The binder covers a surface made of a β-strand, a neighbouring helix and nearby loops on its target, a SMODS-associated and fused to various effectors domain-containing protein. Charged side chains border a hydrophobic patch between the strand and the helix.

Target sequence: MEDMKESWGRKVSPVFVLEVGRPIVSSAASQLGESEKDLTVLSVPRTITETEIPKIAAKAYKMIMELGRGGETVTVILSGPLALAFELGQAIGLSHVNIVLYQFTSGKYFKVPPLTREDLFR

Starting nanobody (VHH): QVKLQQSGGGLVQPGGSLRLSCAASESINRNYIMGWYRQAPGNQRELVATITGIGRADYADSVKGRFTISRDNAKNTVYLQMNNLEPGDTAVYYCNLKNIRNWDSDINYWGQGTQVTVSS

This is the structural model for those sequences.
Amino acid sequence: MEDMKESWGRKVSPVFVLEVGRPIVSSAASQLGESEKDLTVLSVPRTITETEIPKIAAKAYKMIMELGRGGETVTVILSGPLALAFELGQAIGLSHVNIVLYQFTSGKYFKVPPLTREDLFR
Amino acid sequence: QVKLQQSGGGLVQPGGSLRLSCAASESINRNYIMGWYRQAPGNQRELVATITGIGRADYADSVKGRFTISRDNAKNTVYLQMNNLEPGDTAVYYCNLKNIRNWDSDINYWGQGTQVTVSS
């Protein structure tokens, strides 16, 4: 009987979606083979101003930190202004949470290879 | 608009157990943080327990080890199992759903309240 496996908690690779402007949640879920209800989403379905960028980045950061609090790698899918992605990246870089990043381009998501020490040095 | 239906309260002797339920009228996804609060007469409403969309629970110090929060997303329901109840647990218990999907506003929904009375 497999009921005891459910009492141990389900190991889930958490997925975070930041969608600013374009709606990407449905296509992200589909390409990842996930149900939309199993994604954690921060959505701003409009053009945003420069003064909103650090505030949105801060909330996205907090949501990612909560998802990764157990030491799990967080899959992050981004769509929005380059400055937003940059500020969020700076914040994540100050943390211990590991991410897998996807970039949305032309209706598809592409996994971004991790930046390695070898890439930076030599 | 989400509607919340609470059930499961009542009168119980010290040391007893109760299970509170709170069912949502719509599907619950991982963007909902769910929780339980309580308010005794003359006091401010206080946090009892929360559970995140991925199932991570946090508790007030006064209930740790005695209360367990859980959620069943398939049934759109959050539960509070209350064991080893004490007279100080007497209060009206409110469930809360907080949708955190939008950056500039968290949308909160509250249940109608369920009386729990612990009396010898």
């Amino acid at each position: 009987m497999e009921d005891m496996k459910e009492s141990w908690g389900r190991k889930v690779s958490p997925v975070f979606v930041l969608e600013v402007g374009r709606p990407i949640v449905s296509s992200a879920a589909s390409q990842l083979g996930e149900s939309e209800k199993d994604l954690t989403v921060l959505s701003v379905p409009r053009t945003i101003t420069e003064t909103e960028i650090p505030k949105i980045a801060a909330k996205a950061y907090k949501m990612i930190m909560e998802l990764g609090r157990g030491g799990e790698t967080v899959t992050v899918i981004l769509s929005g202004p380059l400055a937003l992605a940059f500020e969020l990246g700076q914040a994540i870089g100050l943390s211990h949470v590991n991410i897998v990043l996807y970039q949305f381009t032309s209706g598809k998501y592409f996994k971004v290879p991790p930046l390695t020490r070898e890439d930076l040095f030599r | 608009q989400v509607k919340l239906q609470q059930s499961g309260g009542g009168l119980v002797q010290p040391g007893g157990s109760l299970r509170l339920s709170c069912a949502a009228s719509e599907s619950i996804n991982r963007n909902y943080i769910m929780g339980w609060y309580r308010q005794a007469p003359g006091n401010q409403r206080e946090l009892v327990a929360t559970i995140t969309g991925i199932g991570r629970a946090d508790y007030a110090d006064s209930v740790k080890g005695r209360f367990t929060i859980s959620r069943d997303n398939a049934k759109n329901t959050v539960y509070l199992q209350m064991n080893n109840l004490e007279p100080g647990d007497t209060a009206v218990y409110y469930c809360n759903l907080k949708n955190i999907r939008n950056w500039d506003s968290d949308i909160n929904y509250w249940g109608q309240g369920t009386q729990v009375t612990v009396s010898s």

In the starting model, CDR1 met target Lys37 to Val41, CDR2 lay near target Glu66 and Arg69, and CDR3 bridged the strand and helix. Residues are numbered sequentially along each chain, without an antibody scheme. All structures and binding outcomes here were computed, and none was measured experimentally. Each round changed the binder and compared it with the parent sequence, the best design up to that point.

## Round 1: N102S

Binder Asn102, in CDR3, hydrogen-bonded to target Lys59 through its backbone. The predicted effect of N102S was neutral, and the change was not kept. Serine made the same bond, probably because a main-chain contact depends little on the side chain.

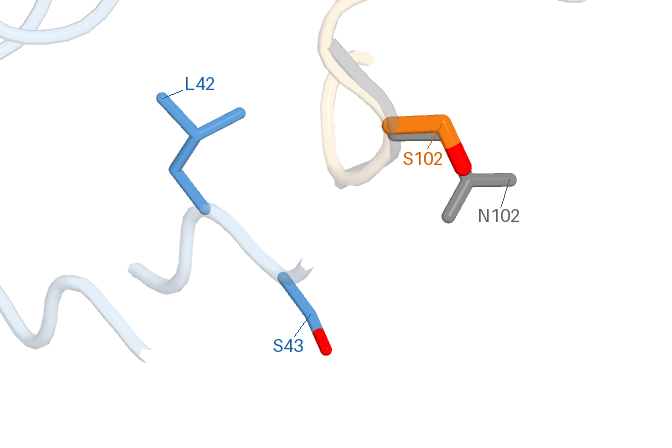
N102S near target Leu42 and Ser43, with the old side chain gray, the new one orange and target residues blue. Throughout, dashed lines are the polar contacts of just the one model drawn; only those that persist from model to model count as bonds in the text.

## Round 2: R56H

R56H replaced a CDR2 arginine that formed a salt bridge and a hydrogen bond with target Glu66 but also lay against the like-charged Arg69. The predicted effect was positive, and the variant became the parent sequence. His56 hydrogen-bonded to target Glu66 and Glu72 and packed against Glu66 and Arg69, while the backbone of binder Ala57 gained a bond to Arg69. A largely uncharged ring plausibly relieved repulsion while still satisfying the acids.

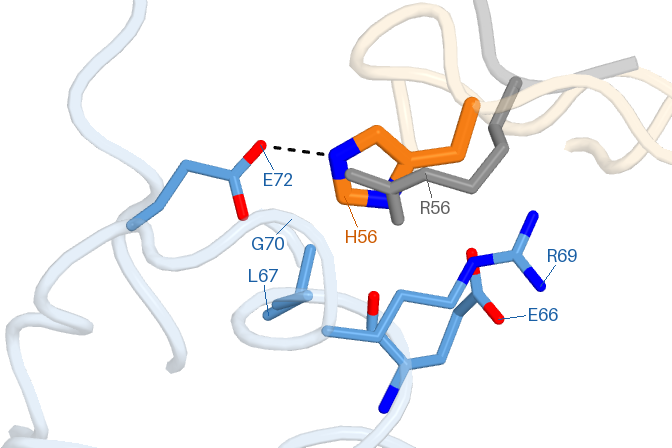
R56H among target Glu66, Arg69 and Glu72.

## Round 3: R30Y+H56E+D58V

Binder Arg30, in CDR1, bonded to the backbone of target Lys37 and paired with Asp38. In CDR2, His56 engaged target Glu66 and Glu72, and Asp58 formed a salt bridge with target Arg69. Changing all three had a strongly negative predicted effect, and no reliable binding pose emerged. Glu56 may have been repelled by the target's acids, and Val58 could not form a salt bridge, but individual contributions were unresolved.

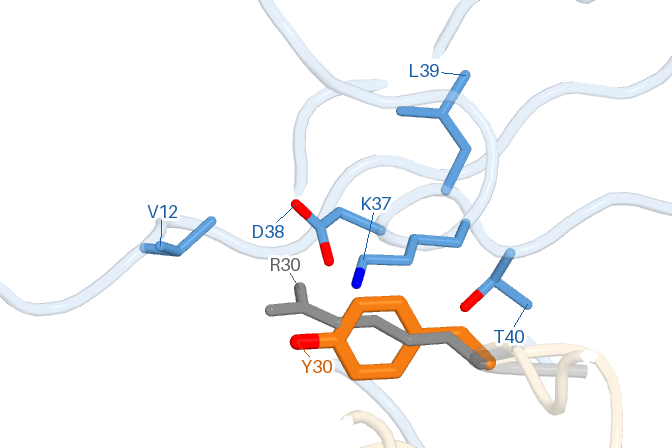
R30Y near target Lys37, Asp38 and Thr40.

## Round 4: I54M

Binder Ile54, in CDR2, rested on target Val12, Pro14 and Leu67. I54M made no appreciable predicted difference and was dropped. Methionine kept Pro14 and Leu67 and reached Glu72 in place of Val12. Elsewhere, binder Thr52 gained a hydrogen bond to target Glu66, while binder Arg30 lost its polar contacts with Asp38. This patch appeared to accept either hydrophobic side chain.

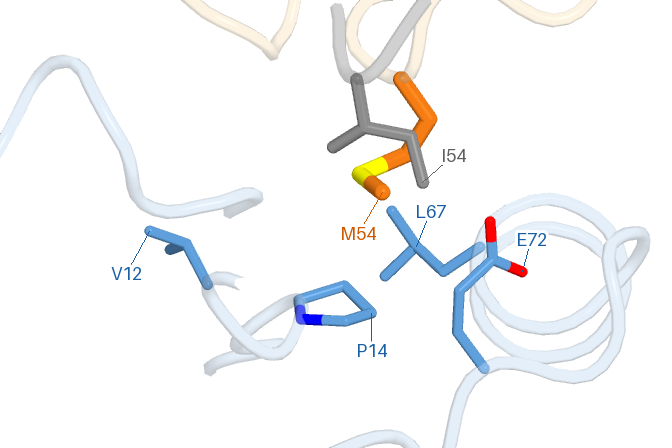
I54M beside target Val12, Pro14, Leu67 and Glu72.

## Round 5: R30S+D58Y+D106E

Binder Arg30, Asp58 and Asp106 formed salt bridges with target Asp38, Arg69 and Lys59, respectively. For the combined change, the predicted effect was large and negative. Ser30 retained the backbone contacts, Tyr58 hydrogen-bonded to target Glu66 and Arg69, and Glu106 still paired with Lys59. However, the Asp38 and Arg69 salt bridges disappeared, as did backbone bonds from binder Ile100 and Asn102 to Lys59. These losses may have outweighed new CDR3 contacts with target Ser43 and Arg46.

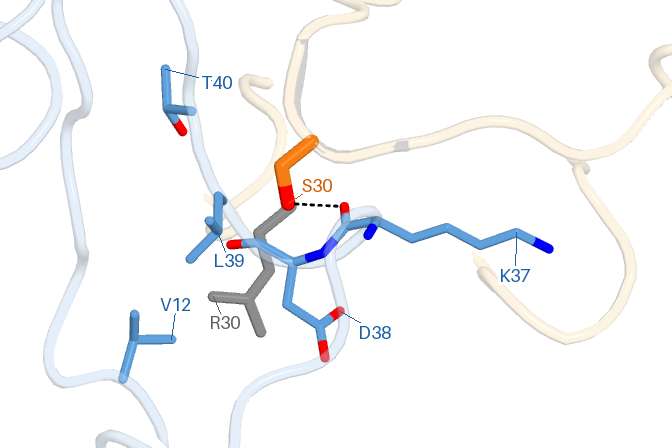
R30S near target Lys37, Asp38 and Leu39.

## Round 6: N31Y+D58Y

Binder Asn31, in CDR1, lay against target Thr40 and Val41 and hydrogen-bonded to the Val41 backbone, while binder Asp58 paired with Arg69. Placing tyrosine at both positions gave a strongly negative predicted effect, with no dependable pose. Tyr58 had been compatible with a pose in round 5, so crowding of the strand by Tyr31 was a possible, unisolated cause.

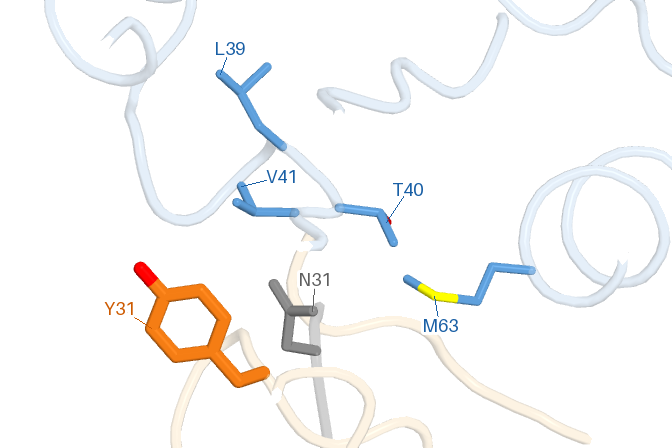
N31Y beside target Thr40, Val41 and Met63.

## Round 7: I54R+D58E+N102R

These changes replaced binder Ile54 on the patch around target Leu67, Asp58 opposite Arg69, and Asn102 at Lys59. Together, their predicted effect was sharply negative. Arg54 formed a salt bridge with target Glu72 and Arg102 kept the backbone bond, but Glu58 made no stable contact, and binder His56 lost its hydrogen bonds to Glu66. Disruption of the CDR2 network was a likely explanation, though no single change could be blamed.

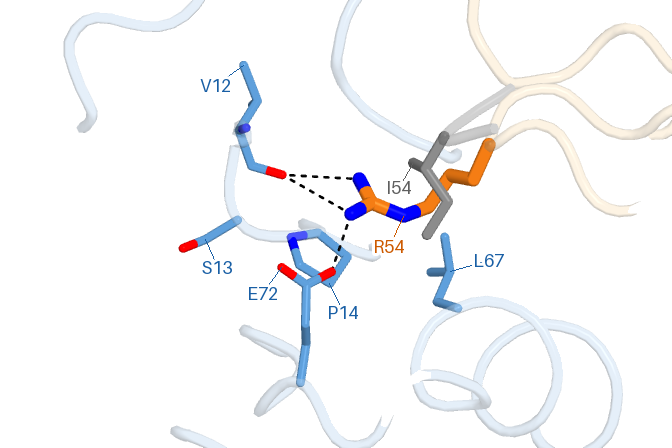
I54R among target Val12, Pro14, Leu67 and Glu72.

## Round 8: H56Y

Binder His56 hydrogen-bonded to target Glu72 and to both the side chain and backbone of Glu66. H56Y had a negative predicted effect. Tyrosine still contacted Arg69 and Glu72 and reached Gly70, but let go of Glu66. The longer side chain was apparently less able to engage both acids.

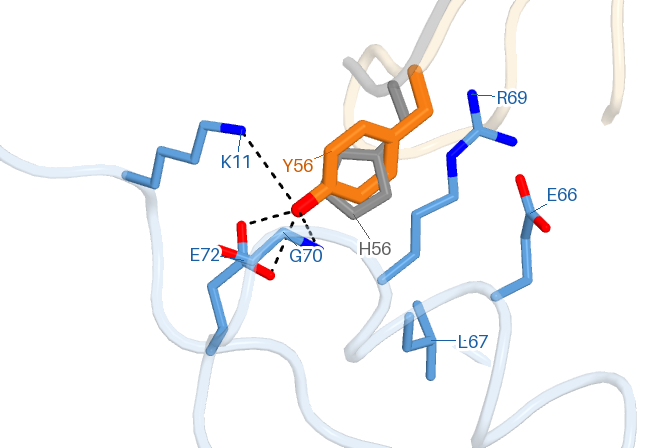
H56Y near target Glu66, Arg69, Gly70 and Glu72.

## Round 9: R30S

R30S alone removed the arginine that paired with target Asp38 and bonded to the Lys37 backbone. The predicted effect was negligible, so the parent sequence stood. Serine preserved the main-chain bond and the packing against Asp38. The salt bridge therefore seemed dispensable, suggesting that the decline in round 5 involved D58Y, D106E or the combination.

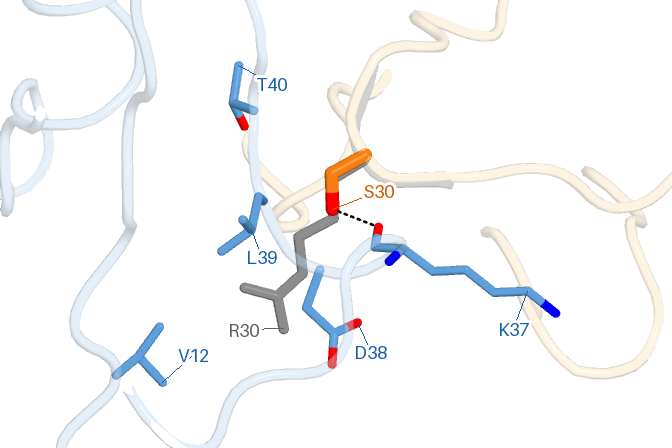
R30S beside target Lys37, Asp38 and Thr40.

## Round 10: R101H

Binder Arg101, in CDR3, lay along target Val41 and Ser43 and shared a main-chain hydrogen bond with Ser43. With histidine there, the predicted effect was strongly negative. The packing survived, but the bond did not. The shorter ring may have disturbed the loop's alignment with the strand, and it was less suited to reach target Glu19, the arginine's salt-bridge partner in the starting model.

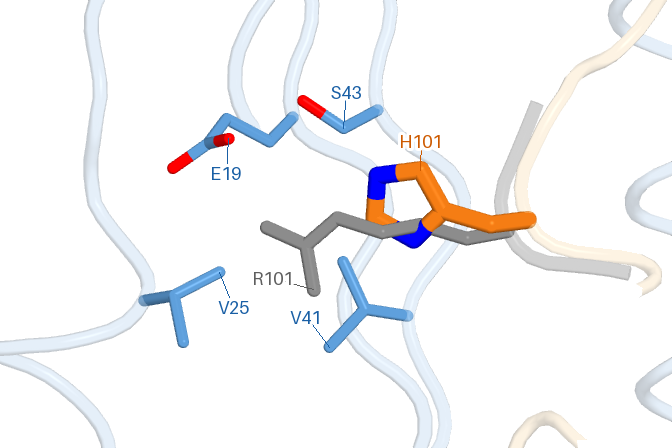
R101H near target Glu19, Val41 and Ser43.

## Round 11: N31R

N31R replaced the asparagine that fitted against target Thr40 and bonded to the Val41 backbone. A large negative effect was predicted, and the binder could not be placed with confidence. Together with round 6, this suggested that the site suited a compact polar side chain and had little room for a large one.

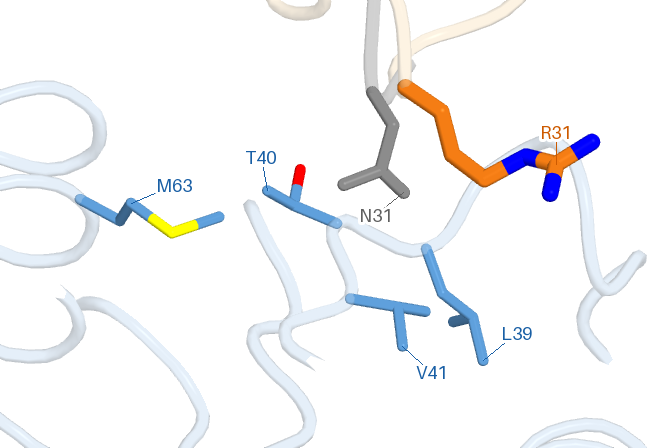
N31R superposed on the parent's pose, near target Thr40, Val41 and Met63.

## Round 12: Y32H+T52F+W103F

Binder Tyr32, in CDR1, had no persistent target contact. Thr52, in CDR2, touched target Glu66, and Trp103, in CDR3, lay against target Val44, Glu52, Lys55 and Ile56. The predicted effect was positive, and all three changes were carried forward.

His32 remained out of contact, and Phe52 packed against Glu66. Phe103 left Glu52, added Leu42 and Lys59, and made a main-chain bond with Ser43. Binder Asp104 gained a salt bridge with target Arg46, albeit near the like-charged Glu52, while the Asp38 salt bridge and binder Ile100's bond to Lys59 were lost. The smaller ring at 103 may have fitted better between strand and helix, but no change was tested alone.

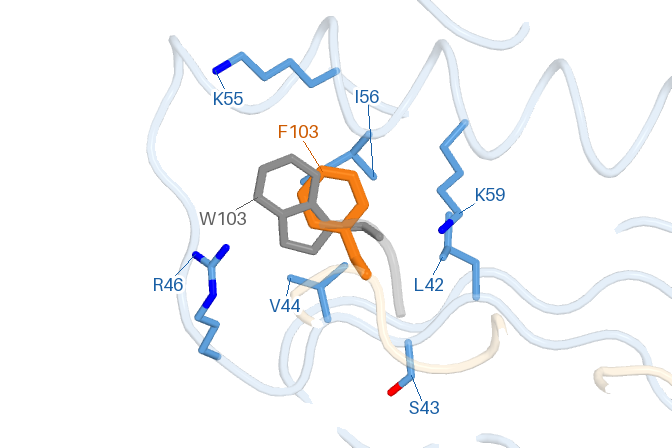
W103F among target Leu42, Val44, Lys55, Ile56 and Lys59.

## Round 13: K98I+I100T

In CDR3, binder Lys98 made no lasting target contact, and Ile100 packed against target Met63. The pair of changes produced a positive predicted effect and entered the parent sequence. Ile98 also stayed clear of the target, and Thr100 only grazed target Val41, Leu42, Lys59 and Met63. These contacts did not explain the gain, which may have reflected loop conformation.

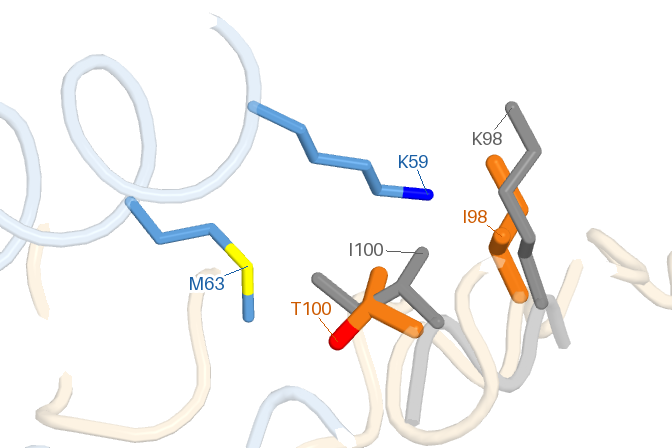
I100T and K98I, shown with target Lys59 and Met63.

## Round 14: I28L+N108Y

Neither binder Ile28, in CDR1, nor Asn108, in CDR3, steadily touched the target. The predicted effect of replacing both was strongly negative. The new residues made no stable contact either, yet the binder shifted. CDR1 lost contacts with target Lys37 and formed new hydrogen bonds to Leu39 and Thr40, pointing to an indirect effect.

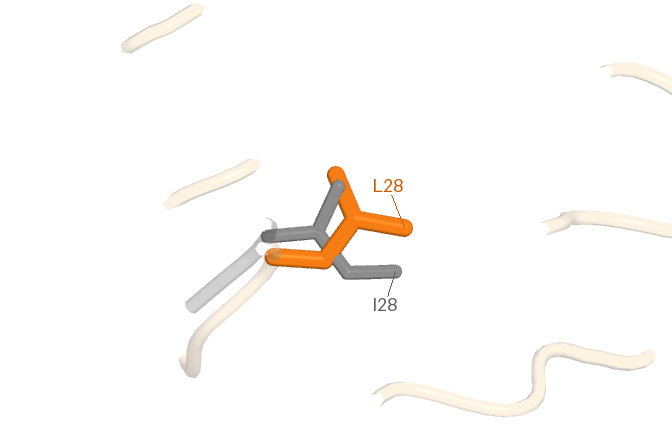
I28L with the parent binder superposed on the variant's pose, and no target residue near enough to draw.

## Round 15: N108Y

N108Y alone replaced the same non-contacting asparagine. Its predicted effect was also large and negative. Tyr108 stayed off the target, but the pose moved again, and CDR1 lost its bonds to the Lys37 and Asp38 backbone. This change was thus sufficient for a decline like that in round 14, perhaps by reshaping CDR3, although direct contacts offered no explanation.

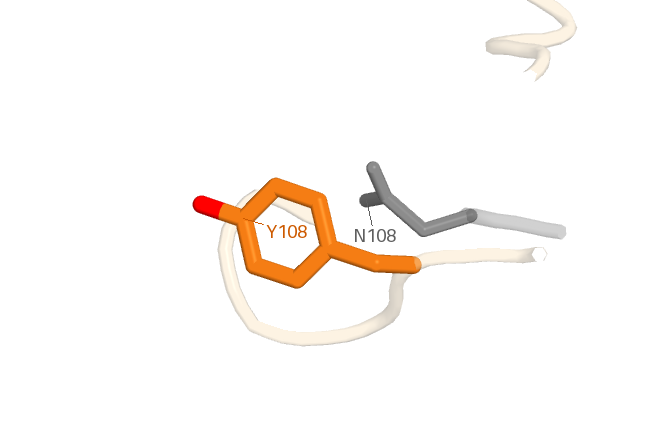
N108Y with the parent binder superposed on the variant's pose, and no target residue within drawing range.

## Round 16: R30N

Binder Arg30 now bonded to the backbone of target Lys37 and Asp38 and packed along Asp38, Leu39 and Thr40. R30N was essentially neutral in the prediction and was not adopted. Asparagine kept the hydrogen bonds but gave up Leu39 and Thr40, again implying that backbone contacts mattered most here.

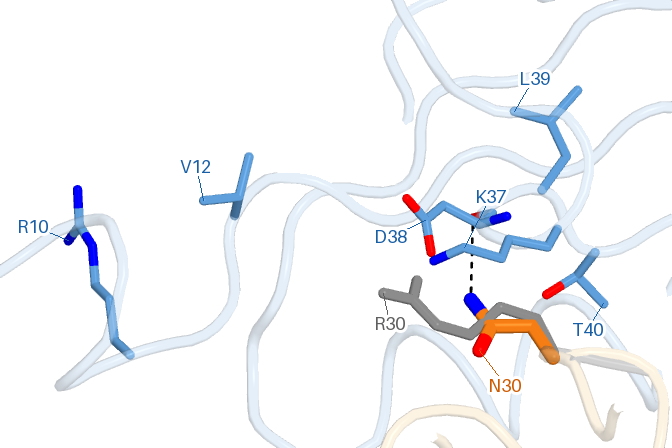
R30N near target Lys37, Asp38, Leu39 and Thr40.

## Overall design and target preferences

The best design came from round 13 and carried Y32H+T52F+R56H+K98I+I100T+W103F. It was predicted to bind far better than the starting nanobody, with a confidently modelled interface.

Final sequence: QVKLQQSGGGLVQPGGSLRLSCAASESINRNHIMGWYRQAPGNQRELVATIFGIGHADYADSVKGRFTISRDNAKNTVYLQMNNLEPGDTAVYYCNLINTRNFDSDINYWGQGTQVTVSS

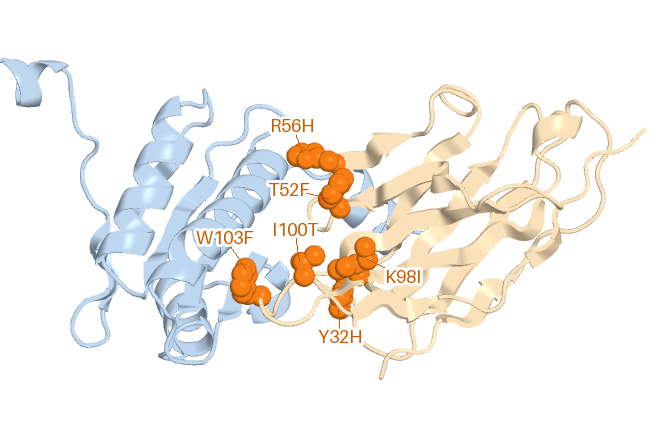
The final complex, with the target pale blue, the binder pale orange and side chains differing from the start as orange spheres.

Along the target strand, the predictions favor a compact hydrogen-bonding asparagine at binder position 31, facing Val41, and arginine at 101, with its backbone bonded to Ser43. At 56, they favor histidine, which bridges target Glu66 and Glu72 without a full positive charge beside Arg69.

With less certainty, because these choices were not isolated, they favor phenylalanine at 103 between strand and helix, phenylalanine at 52 against target Glu66, and aspartate at 58 opposite Arg69. Binder Asp104 and Asp106 complement target Arg46 and Lys59. Position 54 accepts isoleucine or methionine, while 30 and 102, which bond mainly through backbone, tolerate small polar residues.

The predictions disfavor bulky residues at 31, arginine or tyrosine at 56, histidine at 101, and tyrosine at 108, where a change away from the interface displaced the binder.